Client: The target is a DUF4248 domain-containing protein from an uncultured Bacteroides species.

Target sequence: MIQEKETKKYPYMGCYLFTKVAAMYFSTYTRADVCKRCFIEKIEEDKELYEKLKATEFTVTNKYVTPKQMSLIIEYWGIPYGI

Starting nanobody, numbered sequentially along the chain: QVQLVESGGRLVQTGGSLRLSCAASGDTSNLSYDGWFRQAPGKEREFVAAIRKKPGIKYYADSVAGRFTISRDNAKNTVALQMNSLKPEDTAIYYCAARFNGLPGEVVIYWGQGTQVTVSS

A model of the two together, with the target as the first chain:
């Protein structure tokens, strides 16, 4: 029996505010500063992802996440929404 | 191809507990997260809980937060849902779902066949 499967498309991933990306991944928290701290902590703990991000001039103090940086995060963590 | 097999659904009394399990087999290399949805008669399928394979963050629907706990065994590719303090409104078919990264701009979701949970008054 073939397993039921579904393909979904997700919105264009342009530049995102760093704080918005944090809020999307860590939406279980209600405070934006907590989401941001958790996001930074988990990025730094994921050494392979973090090294690839740093090669794109990513820093945890940047205001925006570029499309390339966002695609790297999605590669490792999956899309941040669309549960 | 990926197959998901749920187990553990049964009849329980209000206030009782159940543990659901879902095992994934096949090529799971692109699995990004998995979890549980449920569908009660006459209602749309609704989100219950999910856990990301990485970075391990868990998500819960408001209606189950504090009562249900999701966990994942990455080595076995199994996800479990511990359901405590069950209420009649938790009665539904519970579906395991696994979300995979697909082509750029796409995700692929595999669904299990469902397991019936019935909570009697």

Consultant: All the structures and binding effects here come from computation, not from measurement.

Client: What does P55I+I109R do? In CDR2, Pro55 rests against the target's Lys42 and Trp77. In CDR3, Ile109 pairs backbones with the target's Glu6 and touches Glu6 and Lys8.

Consultant: Predicted affinity decreases sharply, and the mutant has no reliable binding position. Arg109 might be repelled by the target's Lys8, but the two mutations can't be judged separately. The starting design remains the baseline.

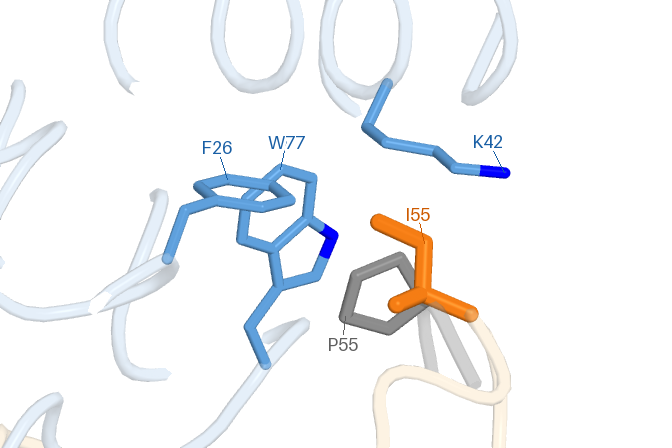
P55I near the target's Phe26, Lys42 and Trp77, with the mutant laid onto the earlier pose; old side chains are gray, new ones orange and target residues blue. Dashes in these pictures mark polar contacts in a single prediction; the text counts only contacts that most of the models share.

Client: And R52N+N101R+V107F? Arg52 lies against the target's Tyr25 and hydrogen-bonds to its backbone at Trp77 and Ile79. Asn101 bonds to the target backbone at Ile74 and Glu75. Val107 pairs backbones with the target's Lys8 and touches Tyr10 and Ile79.

Consultant: Predicted binding is weaker, with the placement too uncertain to read contacts. Shortening one side chain while enlarging two may spoil the fit.

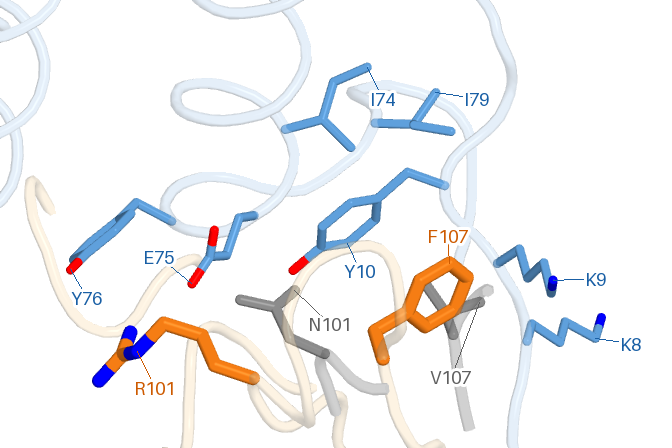
V107F and N101R, with the target's Lys8, Tyr10, Ile74, Glu75 and Ile79.

Client: Y59N+N101I+V107P changes those two CDR3 positions again, plus Tyr59, which hydrogen-bonds to the target backbone at Tyr25.

Consultant: That is a large predicted loss, without a trustworthy pose. Proline lacks the backbone NH used in strand pairing, and isoleucine's side chain can't hydrogen-bond, so either could contribute.

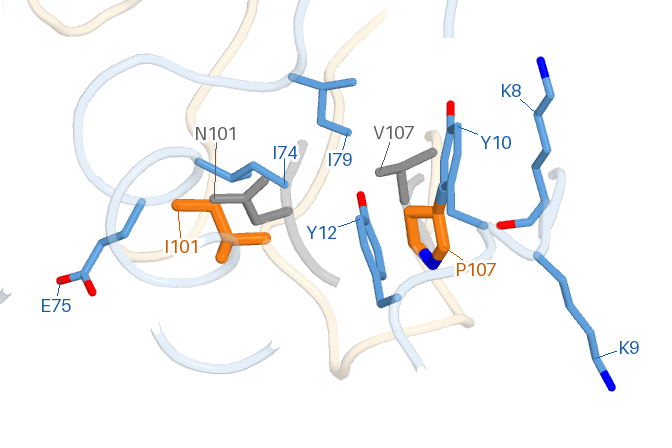
V107P and N101I, with the target's Lys8, Tyr10, Ile74 and Glu75.

Client: What about Y59H+N101T+Y110L? Besides the two hydrogen-bonding residues, it replaces Tyr110, which leans on the target's Lys5.

Consultant: It is predicted to impair binding severely, and the docking is again unresolved. Histidine and threonine are polar, but may lack the reach or geometry for the original bonds.

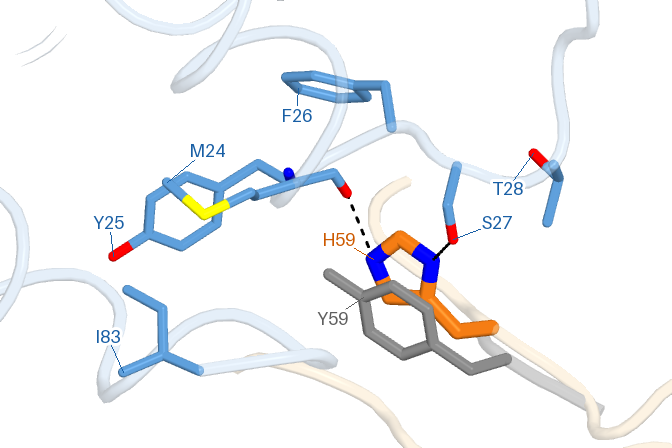
Y59H, with the target's Tyr25, Phe26 and neighboring residues.

Client: How does K54R+P55I+I109T fare? Lys54 forms a salt bridge with the target's Asp46, Pro55 meets its Lys42 and Trp77, and Ile109 its Glu6 and Lys8.

Consultant: Predicted affinity increases, and this becomes the baseline. Arg54 bridges to both Asp46 and Glu48 on the target and lies against Tyr76 and Trp77. Ile55 adds contact with the target's Phe26 and a backbone hydrogen bond to Lys42. Thr109 keeps only the backbone pairing.

Arginine's broad, flat charged group plausibly suits acids beside aromatic rings, though no mutation is isolated. Since P55I appears in both mutants, Arg109 looks the likelier culprit in the first.

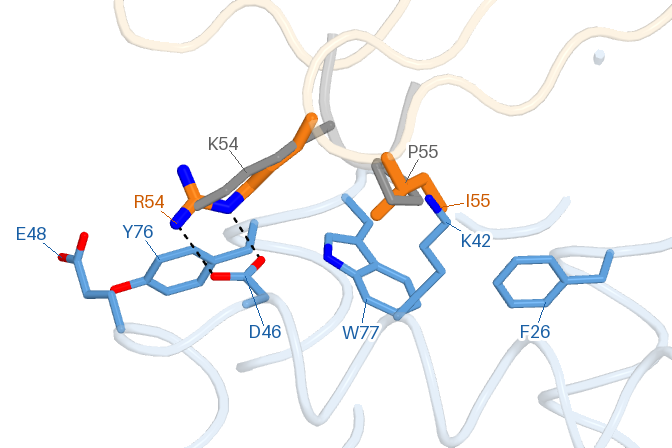
K54R and P55I, with the target's Phe26, Lys42, Asp46, Glu48, Tyr76 and Trp77.

Client: What happens with R99K+T109S? Arg99 in CDR3 hydrogen-bonds to the target backbone at Gly82, and Thr109 pairs with the target's Glu6.

Consultant: Predicted binding is far weaker, and no dependable complex emerges. Lysine offers fewer hydrogen-bond donors than arginine, and serine favors a strand less than threonine does. Either might matter.

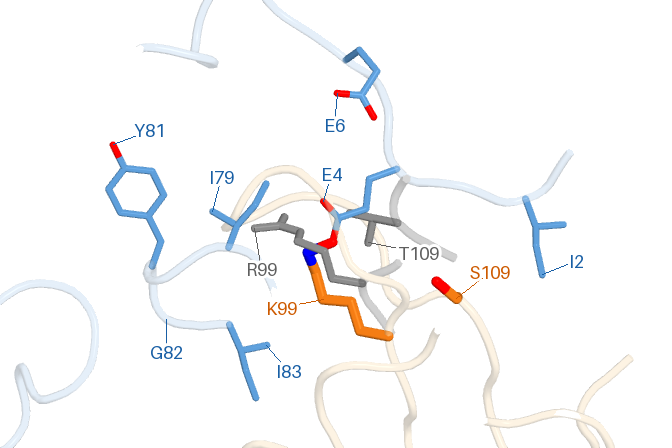
R99K and T109S, with the target's Glu6, Ile79, Tyr81 and Gly82.

Client: And Y33F+I55W? Tyr33 in CDR1 touches the target's Ile79 and Ile83, while Ile55 sits against its Phe26, Lys42 and Trp77.

Consultant: The pair is predicted to be very harmful. Phe33 moves to the target's Pro80 and Tyr81. Trp55 keeps its neighbors but loses the backbone bond to Lys42, and Arg54 loses its bridge to the target's Glu48. The large ring may displace CDR2, although Phe33 could share responsibility.

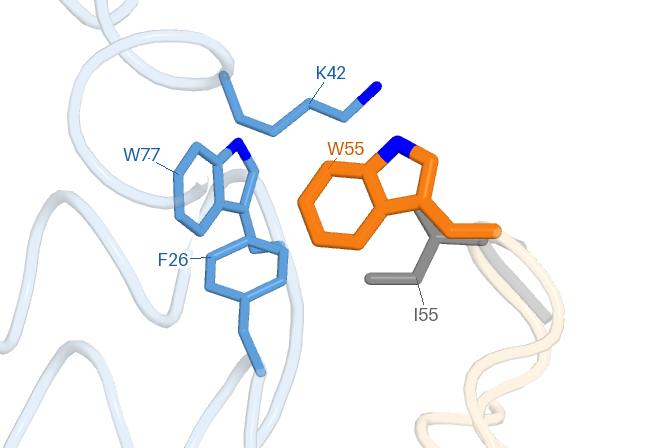
I55W near the target's Phe26, Lys42 and Trp77, with the old binder laid onto the new pose.

Client: What about G105L alone? Gly105 in CDR3 makes a backbone-to-backbone hydrogen bond with the target's Tyr10.

Consultant: Predicted affinity decreases steeply. Leu105 finds no lasting contact, the nanobody shifts, and Tyr59 loses its bond to the target's Tyr25. The loop probably needs glycine's small size or backbone freedom to line up with the target.

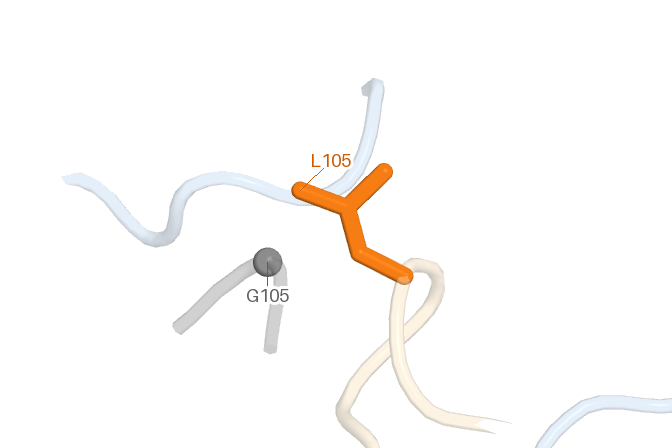
G105L, with the old binder laid onto the new pose and no target residue close enough to draw.

Client: I55Y+K58Q revisits Ile55, with its hold on the target's Phe26, Lys42 and Trp77, and changes Lys58, which only grazes the target's Thr28.

Consultant: The predicted loss is large. Tyr55 gives up the Trp77 contact and the backbone bond to Lys42, while Gln58 merely brushes the target's Ser27. Together with the tryptophan mutant, this suggests that big rings fit poorly at 55, though neither came alone.

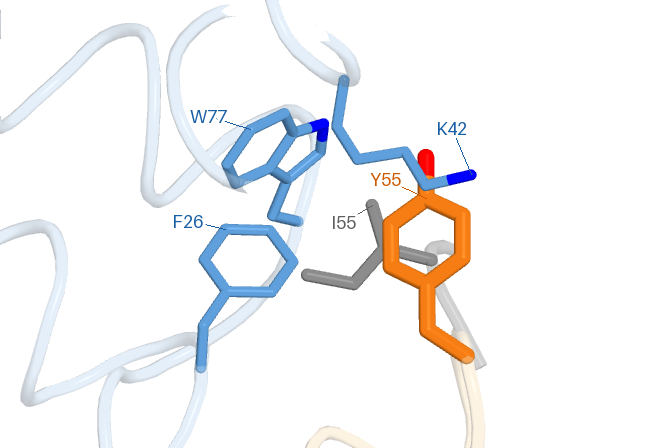
I55Y, with the target's Phe26, Lys42 and Trp77.

Client: How about I55W+G105F+Y110K? Ile55 has those same contacts, Gly105 bonds to the target's Tyr10, and Tyr110 touches its Lys5.

Consultant: It is predicted to impair binding greatly, leaving no credible pose. Bulk at 55 and 105 is already suspect, and Lys110 might add repulsion from Lys5.

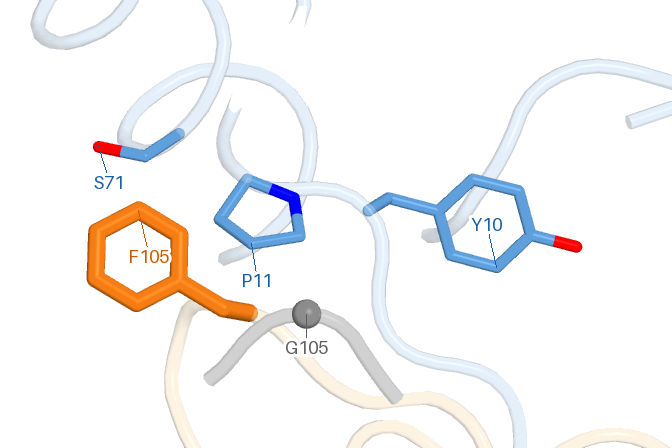
G105F, with the target's Tyr10, Pro11 and Ser71.

Client: What does S32A+R52Y+I57V give? Ser32 skims the target's Trp77 and Gly78, Arg52 holds its Tyr25 and the backbone of Trp77 and Ile79, and Ile57 touches its Phe26.

Consultant: Much weaker predicted binding. Ala32 meets Gly78, and Val57 keeps Phe26. Tyr52 gains the target's Pro80 and Tyr81 but drops the Trp77 bond, while the nanobody's Tyr33 and Phe47 let go of the target's Ile83. The new contacts may come at the expense of the surrounding fit.

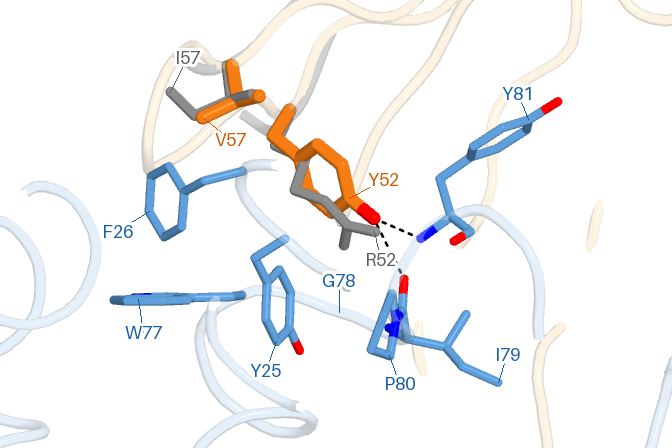
R52Y and I57V, with the target's Tyr25, Phe26, Trp77, Ile79, Pro80 and Tyr81.

Client: And R52N+G105L+V107F? Arg52 grips that same patch, while Gly105 and Val107 pair backbones with the target's Tyr10 and Lys8.

Consultant: Predicted affinity decreases markedly, and the nanobody moves. Asn52 keeps only the bond to the target's Trp77, Leu105 ends up against its Tyr81, and Phe107 has no stable partner. G105L is very harmful alone in the predictions, so it could account for much of this.

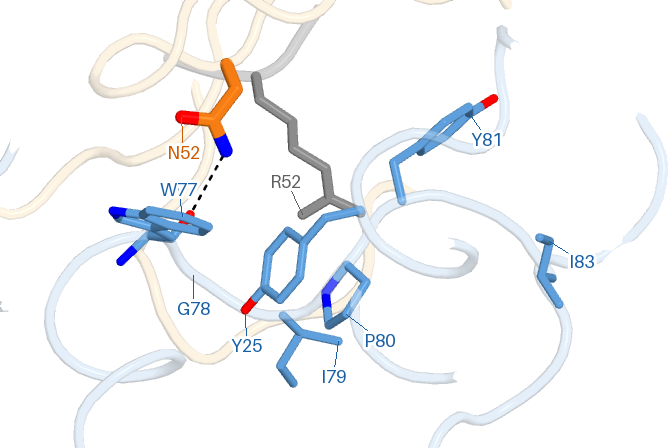
R52N, with the target's Tyr25, Trp77, Ile79 and neighboring residues.

Client: What about Y59V+N101S? Tyr59 bonds to the target backbone at Tyr25 and now also touches Ile83. Asn101 bonds to the target backbone at Ile74 and Glu75.

Consultant: These are predicted to be strongly harmful. Val59 makes no consistent contact, and Ser101 keeps only the Ile74 bond. Both are probably too short to do the full job.

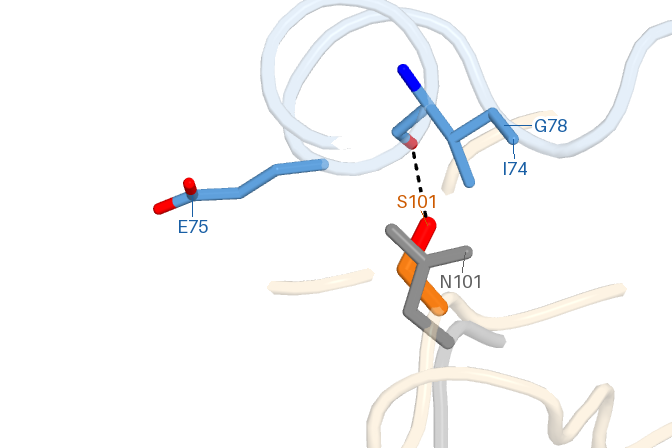
N101S, with the target's Ile74, Glu75 and Gly78.

Client: What does Y33T do by itself? Tyr33 lies against the target's Ile79 and Ile83.

Consultant: It is predicted to improve binding and joins the baseline. Thr33 makes only glancing contact with the target's Trp77 and Ile83. Elsewhere, Arg99 gains a hydrogen bond to the target backbone at Tyr81, and Tyr110 reaches the target's Gln3. Threonine's own contacts don't explain the gain, but removing the ring may let its neighbors settle better.

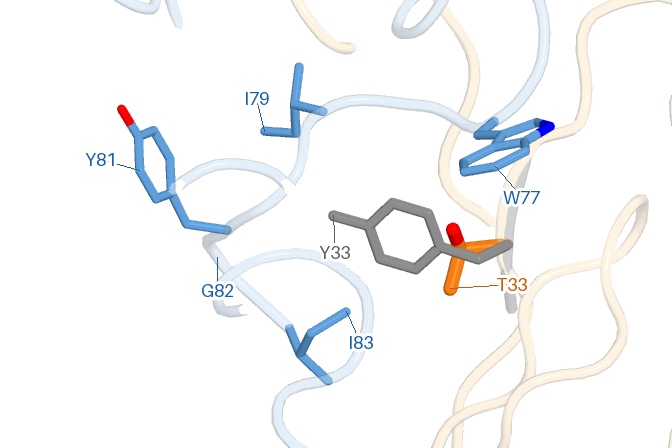
Y33T, with the target's Trp77, Ile79, Tyr81, Gly82 and Ile83.

Client: And S32P+A50F+K58V? Ser32 lightly touches the target's Trp77 and Gly78, and Ala50 its Ile83. Lys58 now makes a backbone hydrogen bond to the target's Thr28.

Consultant: That is a predicted loss. Pro32 and Phe50 fit more closely against those same partners, but Val58 loses the Thr28 bond, and Tyr59 and Arg99 lose contact with the target's Ile83 and Ile79, respectively. The added packing apparently doesn't repay what is disturbed.

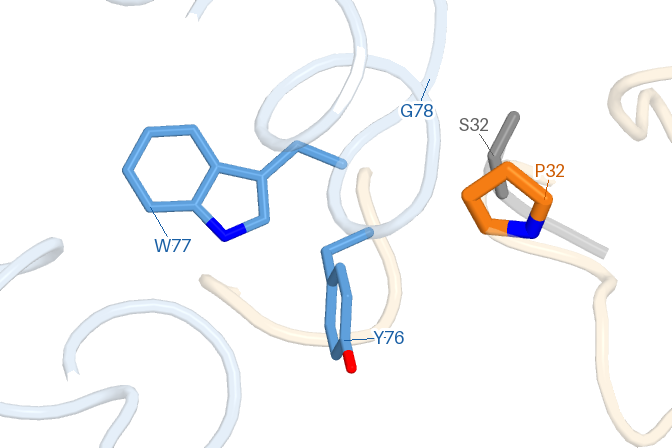
S32P, with the target's Tyr76, Trp77 and Gly78.

Client: How does S32K+K58T compare? It again replaces Ser32, beside the target's Trp77 and Gly78, and Lys58, bonded to its Thr28.

Consultant: Predicted binding is stronger, so both mutations enter the baseline. Lys32 lies along Trp77 and Gly78 and hydrogen-bonds to the target backbone at Glu75, a bond Asn101 gives up. Thr58 preserves the Thr28 bond. Lysine's long chain and charged tip seem suited to this spot, though Thr58 may contribute too.

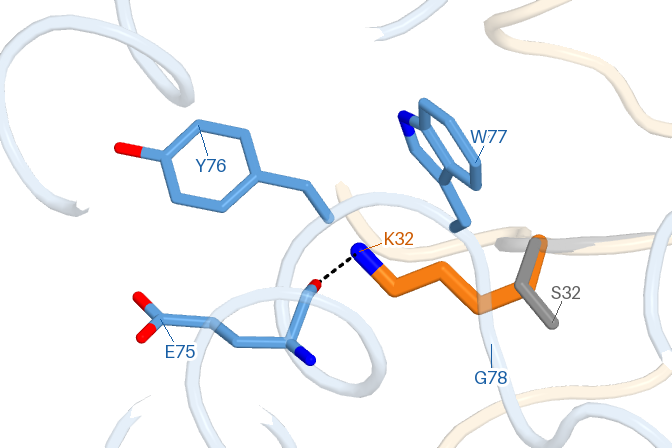
S32K, with the target's Glu75, Tyr76, Trp77 and Gly78.

Client: What about R52N+R54Y+I57V? Arg52 holds the target's Tyr25, Trp77 and Ile79, Arg54 bridges to its Asp46 and Glu48, and Ile57 touches its Phe26.

Consultant: Predicted affinity decreases. Asn52 retains only the Trp77 bond, and Tyr54 forms no salt bridges, just brushing the target's Tyr76 and Trp77. Val57 keeps Phe26 and adds the target's Thr28. Losing the arginines' reach and charge is the likely cost.

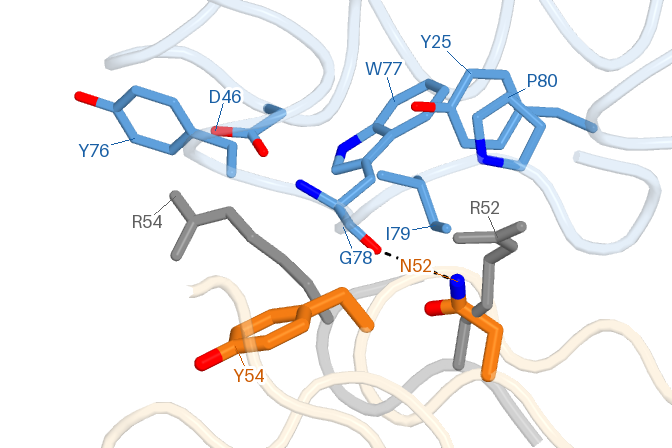
R52N and R54Y, with the target's Tyr25, Asp46, Tyr76, Trp77 and Ile79.

Client: And R54H+I57N? Arg54 has those salt bridges and rests on the target's Tyr76 and Trp77, while Ile57 meets its Phe26.

Consultant: The pair is predicted to impair binding substantially. His54 keeps the aromatic contacts, but a hydrogen bond to Asp46 replaces both salt bridges. Asn57 still touches Phe26 and adds a bond to the target backbone at Tyr25. Mostly neutral histidine probably serves the acids poorly, and polar asparagine may suit Phe26 less well.

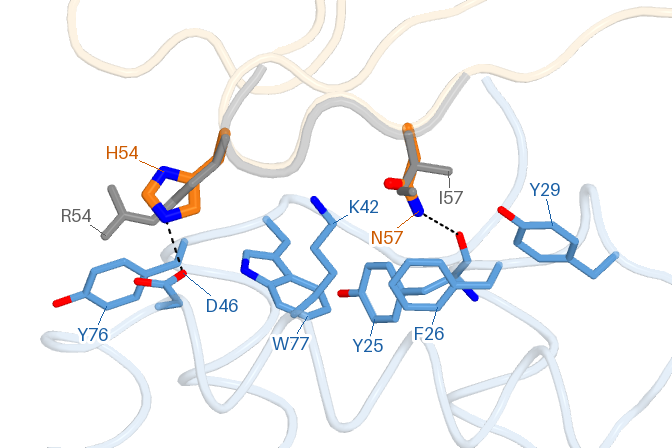
R54H and I57N, with the target's Tyr25, Phe26, Asp46, Tyr76 and Trp77.

Client: Which design is best overall?

Consultant: The baseline carrying S32K+Y33T+K54R+P55I+K58T+I109T. Its predicted binding is far stronger than the starting design's, and its interface is modelled with confidence.

Final sequence: QVQLVESGGRLVQTGGSLRLSCAASGDTSNLKTDGWFRQAPGKEREFVAAIRKRIGITYYADSVAGRFTISRDNAKNTVALQMNSLKPEDTAIYYCAARFNGLPGEVVTYWGQGTQVTVSS

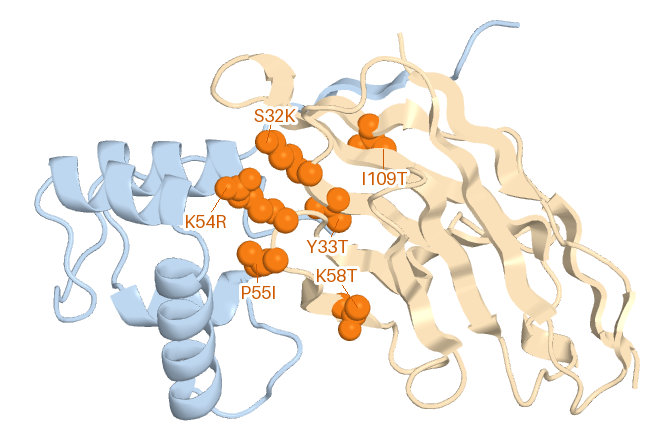
The final complex, with the target pale blue, the nanobody pale orange and side chains that differ from the start as orange spheres.

Client: So what does this target want from a binder?

Consultant: The predictions favor backbone pairing with the target's N-terminal stretch, from Glu4 to Tyr10, through the nanobody's Gly105, Val107, Thr109 and framework Trp111. That suggests flexible glycine at 105 and strand-friendly, branched side chains at 107 and 109.

Around the target's Phe26 and Trp77, they favor aliphatic Ile55 and Ile57, with Arg54 reaching the acidic Asp46 and Glu48. Exposed target backbone is met by the hydrogen-bonding side chains of Lys32, Arg52, Tyr59, Arg99 and Asn101. Position 33 does better with small threonine than with tyrosine.

They disfavor bulk at 105, large rings at 55, proline or phenylalanine at 107, loss of the positive charge at 54, and shorter replacements at 52, 59 and 99. Only G105L and Y33T appear alone, so the other preferences are inferred from combinations.